# Changing an antibody Fv against a HicA toxin

The target is the HicA family addiction module toxin from a Nitrososphaeria archaeon.

Target sequence (residues named without a prefix): MSRLPNLSARDVAKRLHKLCFKKERQKGSRLTLGRSTGEKVTLPVHCDRELSRGVMKQVINLLEDRFNYTRPEAIEFLRTGRPLKIDCPLTY

Starting Fv (heavy chain H: and light chain L:, each numbered sequentially): VH: EVQLVQSGAEVKKPGASVKVSCKASGYDIEDSAMYWVRQAPGQGLEWIGEISPSQNTRNFNEKFKSRATLTVDTSTSTAYLELSSLRSEDTAVYYCARLRQHRYWGQGTLVTVSS VL: DIQMTQSPSSLSASVGDRVTITCKASQNIGIYLAWFQQKPGKAPKGLIYSANRLQSGVPSRFSGSGSGTDFTLTISSLQPEDFATYYCQQTVYLRLTFGQGTKVEIK

Co-folded model of the target and the binder:
Amino acid sequence: MSRLPNLSARDVAKRLHKLCFKKERQKGSRLTLGRSTGEKVTLPVHCDRELSRGVMKQVINLLEDRFNYTRPEAIEFLRTGRPLKIDCPLTY
Amino acid sequence: EVQLVQSGAEVKKPGASVKVSCKASGYDIEDSAMYWVRQAPGQGLEWIGEISPSQNTRNFNEKFKSRATLTVDTSTSTAYLELSSLRSEDTAVYYCARLRQHRYWGQGTLVTVSS
Amino acid sequence: DIQMTQSPSSLSASVGDRVTITCKASQNIGIYLAWFQQKPGKAPKGLIYSANRLQSGVPSRFSGSGSGTDFTLTISSLQPEDFATYYCQQTVYLRLTFGQGTKVEIK
């Protein structure tokens, strides 16, 4: 099983932006990202501190549930920032 | 092997509530969204809602939002759909499903609402 | 909501026939389309995900194609166990929507 990458909330937000997530709100230490198809992700923002394994697993589960990634594919996407395909609802 | 096993058939009167269970095995129920879908006799499939334990989210078809409750008990690996204020048009087979790459469905639970 | 329209709503075929069922989405859904088989009194059974990827254990006579708005399920040589109703489903938007079904009956 591939090891989870060490990423901050900012890193993960940057990865998810490539799947057309955008900032919807930030309330205190909670950043909410959303996508026009209805998906939402809330990340704890602690400057450049790495996200917990639990939060990383939450993101991986979303990728598997909504983007048909396998777990290795989701981990590789988070590690490299390279999506399997451009998957933006507004792309023609 | 992923399996979803649902509770048995129910007969209810209008105005009552029903609670359908869906026991998951072969994966950690906390790690995957659970979908609920129903099928009225002779009709197609209608999405009711979903619950994602890892996201701590619930999403509903607006048609059901005021009457449907979705929960997960991770200690028993069981998801629940509760539908209140039942009407005769709620008569259907109710399914739970795990809809990742490999699509797994429960066997269905017939709920009959008759006066 | 994304409407999914299947054609035909029913068809009659003989064992060995090539069967083609189409599914049209009201909006571009990319490749995020699944196909299910359902027999009377049984739960749906997954066949294809991501438009053309066969689920494990599904016979190779089943195939899927298409992207965007137009999708096809093909059974290359119909077998007795393939007489069932077939549904497509979009998996892009949280509000899941299904085609109305295509019933494949024995001729």

All structures and binding changes here are computed predictions rather than measurements.

## Variant 1

Q: H:S32 hydrogen-bonds to the target's D65, while L:L94 makes a backbone hydrogen bond with T37 and rests on G38 and R66. What does H:S32R + L:L94E do?

A: Predicted binding is sharply reduced, so the start remains the working design. No reliable complex emerges. Arginine may crowd the space beside D65, but either change could be responsible.

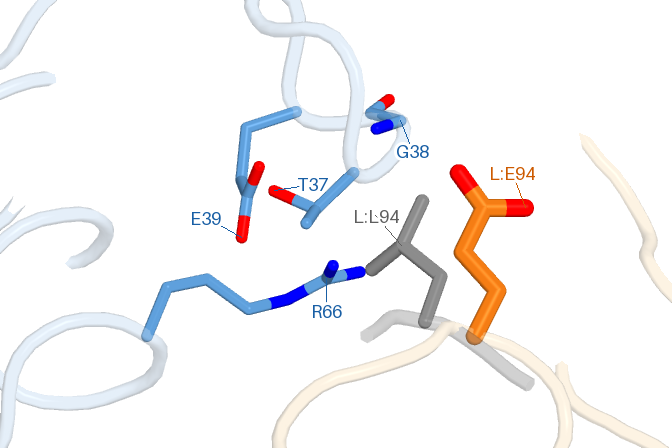
L:L94E near T37, G38, E39 and R66, with the old side chain gray, the new one orange and target residues blue. Dashes in these pictures mark polar contacts in a single prediction; the text goes by what most predictions agree on, which may be fewer bonds.

## Variant 2

Q: H:L99, in CDR-H3, only grazes D65. How does H:L99R fare?

A: It ranks higher and becomes the working design. The arginine lies against D65 and R66 and hydrogen-bonds to the D65 backbone. Its long reach toward an acidic residue apparently outweighs the nearby positive charge of R66, although H:R100 stops packing against D65.

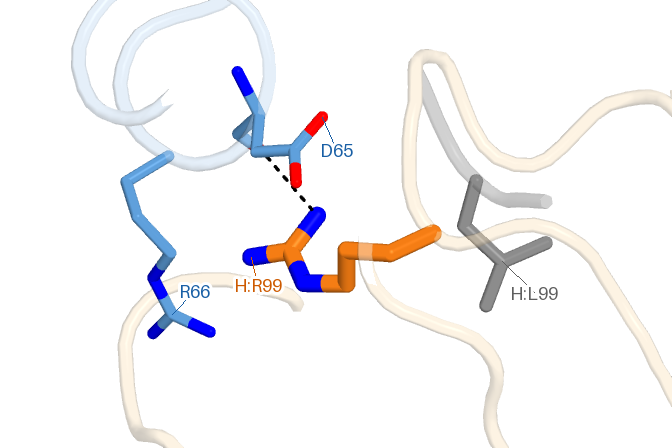
H:L99R with D65 and R66.

## Variant 3

Q: H:R99 contacts D65 and R66, and L:Y32 in CDR-L1 lies against F67 and hydrogen-bonds to D87. What follows from H:R99N + L:Y32D?

A: The pair is predicted to be severely damaging and is dropped. The Fv cannot be placed with confidence. Plausibly, both shorter side chains give up packing, and aspartate repels D87.

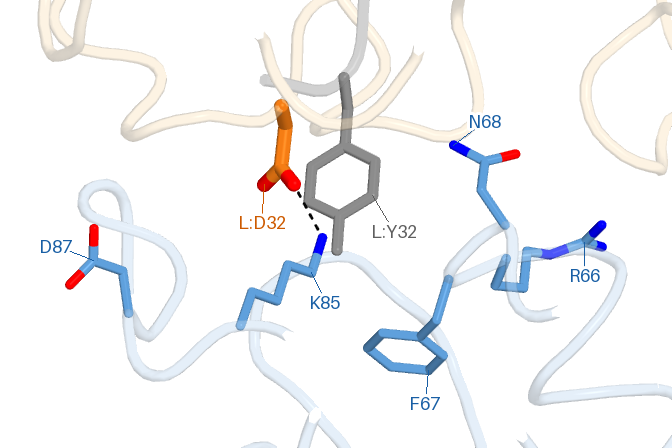
L:Y32D among R66, F67, N68, K85 and D87.

## Variant 4

Q: H:S54, in CDR-H2, brushes Q58 and N61. What happens with H:S54A?

A: This variant is expected to be a weaker binder, so serine stays. Alanine keeps only faint contact with Q58, and neighboring H:Q55 loses its hydrogen bond to the Q58 backbone. The serine hydroxyl may help seat the loop against this polar helix.

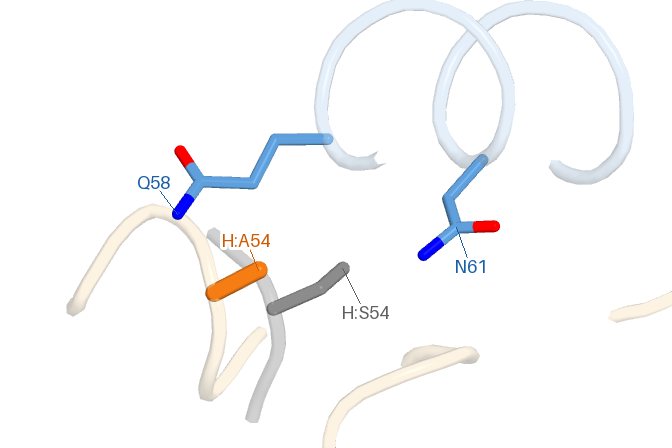
H:S54A beside Q58 and N61.

## Variant 5

Q: H:R99 reaches D65 and R66, and L:S50 in CDR-L2 hydrogen-bonds to N68. Where does H:R99G + L:S50D rank?

A: It ranks far lower, and neither change is kept. There is no dependable structure to interpret. Glycine removes the arginine side chain and may loosen CDR-H3, while aspartate may be costly to bury beside N68.

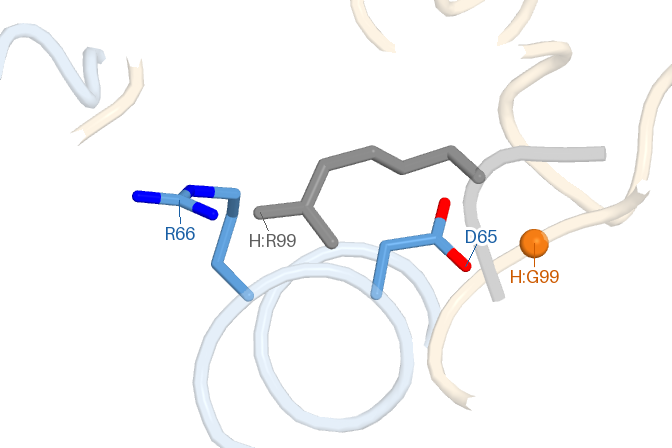
H:R99G with D65 and R66.

## Variant 6

Q: L:Y32 packs against F67 and D87, hydrogen-bonding to the latter. What is the effect of removing its hydroxyl with L:Y32F?

A: Predicted binding is essentially unchanged, and the working design keeps tyrosine. Phenylalanine loses the hydrogen bond but lies against F67 and I86, while L:V92 gains contact with P89. The ring seems to matter more than the hydroxyl.

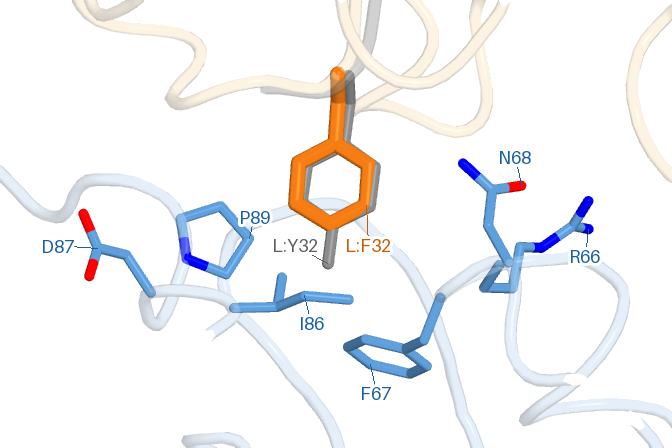
L:Y32F near F67, I86, D87 and P89.

## Variant 7

Q: H:R99 sits against D65 and R66, whereas L:N28 in CDR-L1 just skims L90. What comes of H:R99Q + L:N28D?

A: The combination is computed to be unfavorable and is set aside. Glutamine scarcely reaches D65 and R66, the aspartate finds no consistent partner, and H:R100 loses a hydrogen bond to N61. New contacts from H:Q101 to N68 and L:Y93 to P89 apparently cannot compensate, though the cost cannot be assigned to one change.

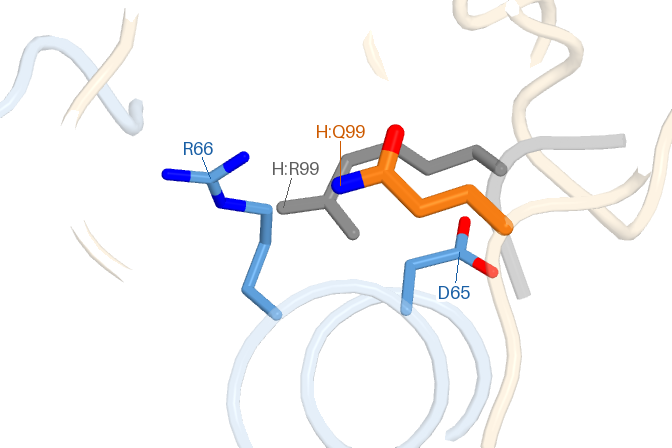
H:R99Q beside D65 and R66.

## Variant 8

Q: H:Q55 hydrogen-bonds to the Q58 backbone and touches L62, while L:L94 in CDR-L3 meets T37, G38 and R66. How does H:Q55L + L:L94N compare?

A: It is predicted to be tolerated, with no clear gain, and is not adopted. H:L55 makes only light contact. L:N94 trades the T37 backbone bond for hydrogen bonds to R66 and the G38 backbone, and the H:S54 backbone bonds to Q58. Gains and losses may cancel.

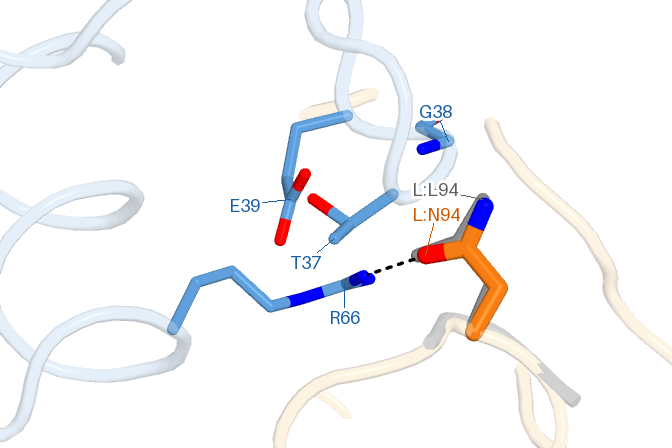
L:L94N with T37, G38, E39 and R66.

## Variant 9

Q: L:N28 lightly contacts L90, and L:V92 in CDR-L3 grazes T37, E39 and L90. What does L:N28Y + L:V92Y bring?

A: Predicted binding is improved, and both changes join the working design. L:Y28 hydrogen-bonds to D87 as L:Y32 gives up that bond. L:Y92 fits against T37, D87 and P89 and hydrogen-bonds to the backbones of D87 and C88. The large, polar-tipped rings probably bridge space that the smaller residues leave open, though their separate contributions are unknown.

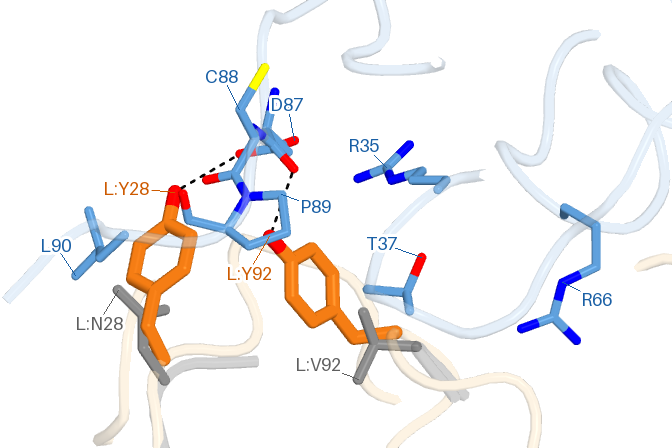
L:N28Y + L:V92Y near T37, D87, C88, P89 and L90.

## Variant 10

Q: L:I31, in CDR-L1, leans on K85. What is predicted for L:I31N?

A: It ranks about level with the working design, which retains isoleucine. Asparagine only brushes K85, and the D87 hydrogen bond passes from L:Y28 back to L:Y32. Close packing against K85 appears dispensable.

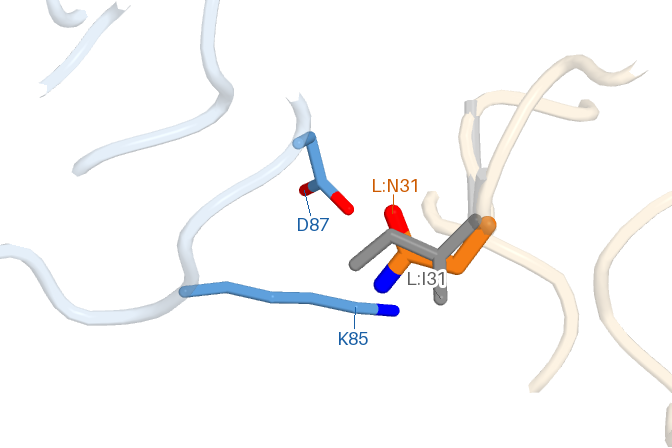
L:I31N beside K85 and D87.

## Variant 11

Q: H:Q101 in CDR-H3 makes slight contact with N68, to which L:S50 hydrogen-bonds. How does H:Q101R + L:S50P turn out?

A: The pair is predicted to be advantageous and is carried forward. Proline rests against N68, while arginine skims N68, Y69 and T70. H:S54 gains a hydrogen bond to N61 as H:R100 loses one. Proline may stiffen CDR-L2, but these modest contacts do not clearly explain the gain.

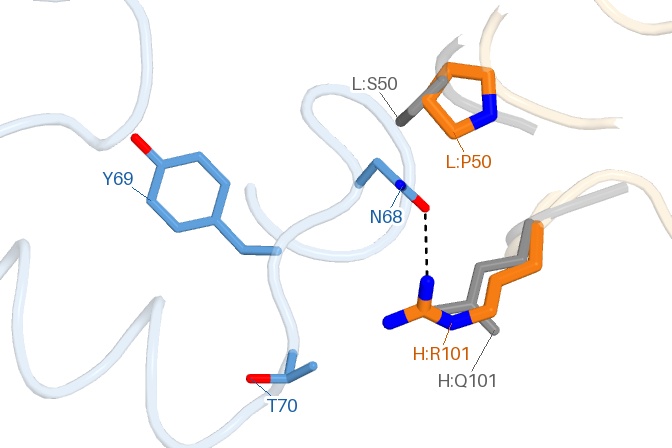
H:Q101R + L:S50P with N68, Y69 and T70.

## Variant 12

Q: H:S54 now hydrogen-bonds to N61, and H:R99 still packs against D65 and R66. What results from H:S54D + H:R99Q?

A: A weaker binder is expected, so both changes are discarded. H:D54 bonds to N61 and, through its backbone, Q58, while H:R100 and H:R101 gain contacts. Glutamine again falls short of packing on D65 and R66. That recurring loss suggests arginine matters here, although the aspartate could carry its own cost.

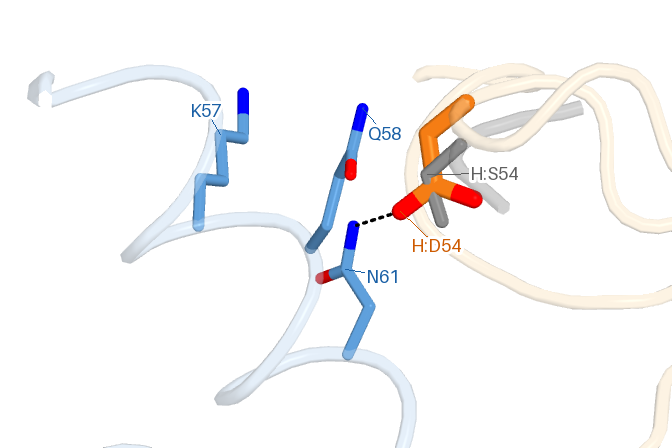
H:S54D near K57, Q58 and N61.

## Variant 13

Q: H:A33 in CDR-H1 hydrogen-bonds through its backbone to D65, and H:R101 lies loosely along N68, Y69 and T70. What about H:A33G + H:R101I?

A: Predicted binding is reduced, leaving the working design as it is. Glycine preserves the D65 bond, but isoleucine makes no lasting target contact. Added backbone flexibility, the loss of a long charged side chain, or both may be responsible.

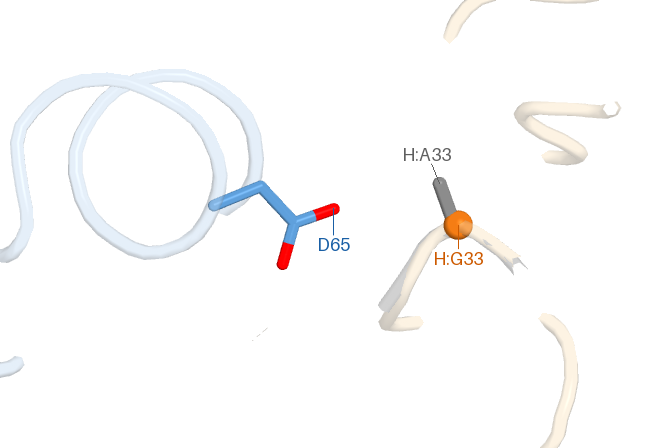
H:A33G beside D65.

## Variant 14

Q: H:Q55 rests on Q58, and L:Y32 on F67 and D87. What does H:Q55L + L:Y32F do?

A: The pair is computed to be neutral and is not taken forward. Leucine lies against Q58 and L62, phenylalanine keeps both of tyrosine's partners, and the H:S54 backbone gains a bond to Q58. Nonpolar side chains of similar size seem sufficient at both positions.

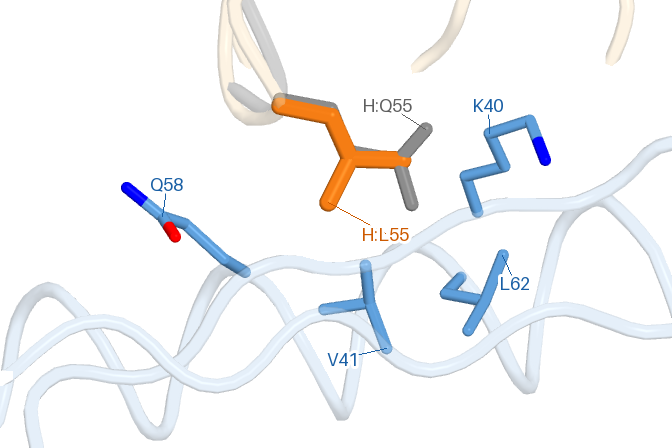
H:Q55L among K40, V41, Q58 and L62.

## Variant 15

Q: H:S32, in CDR-H1, hydrogen-bonds to D65. How does H:S32Y fare?

A: It ranks lower, so serine remains. Tyrosine spreads over N61, E64 and D65 and hydrogen-bonds to E64, and H:D31 and H:Q55 gain hydrogen bonds too. However, D65 loses its serine bond, its packing with H:R99 and its salt bridge with H:R100. The bulky ring likely disrupts a network worth more than the added contacts.

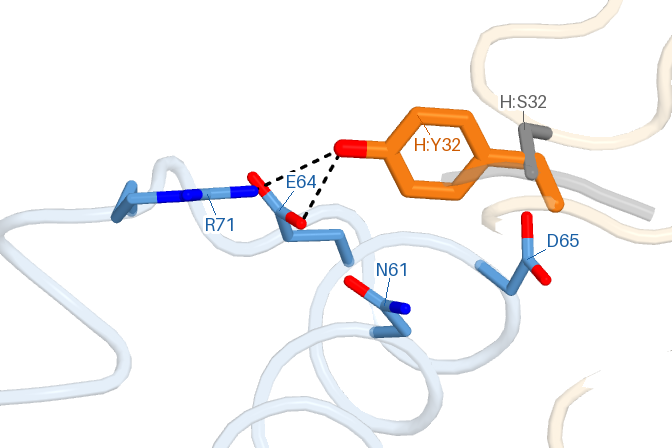
H:S32Y with N61, E64, D65 and R71.

## The final design and what this target wants

The best design is variant 11, which carries H:L99R + H:Q101R + L:N28Y + L:S50P + L:V92Y. It ranks far higher than the start, and its interface is predicted with confidence.

Final sequence: VH: EVQLVQSGAEVKKPGASVKVSCKASGYDIEDSAMYWVRQAPGQGLEWIGEISPSQNTRNFNEKFKSRATLTVDTSTSTAYLELSSLRSEDTAVYYCARRRRHRYWGQGTLVTVSS VL: DIQMTQSPSSLSASVGDRVTITCKASQYIGIYLAWFQQKPGKAPKGLIYPANRLQSGVPSRFSGSGSGTDFTLTISSLQPEDFATYYCQQTYYLRLTFGQGTKVEIK

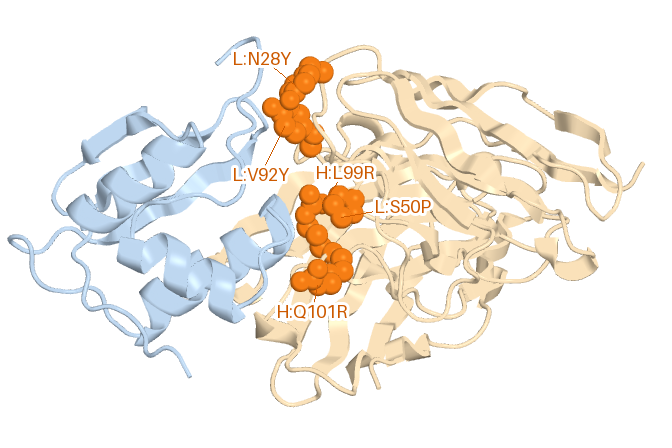
The final complex, with the target pale blue, the binder pale orange and side chains that differ from the start as orange spheres.

The predictions favor a polar network along the target's helix, centered on D65. Small H:S32 and the H:A33 backbone supply hydrogen bonds, arginine at H:99 reaches D65 and R66, and H:R100 forms salt bridges with E64 and D65. Further along, H:D31 pairs with K57, and H:S54, preferred over alanine, bonds to N61. The roles of H:D31 and H:R100 rest on modelled contacts alone, since neither is varied.

On the target's loops, the predictions favor tyrosines together at L:28 and L:92 around D87 to L90, an aromatic ring at L:32 against F67, and L:P50 paired with H:R101 near N68. L:Y93 and L:L94 contact T37. There is some latitude at H:55, L:31 and L:94, where the uncharged replacements tried are tolerated.

The predictions argue against bulk at H:32 and shorter side chains at H:99. Less certainly, because the evidence comes from paired changes, they also discourage glycine at H:33 and new acidic residues at H:54, L:28, L:32, L:50 and L:94.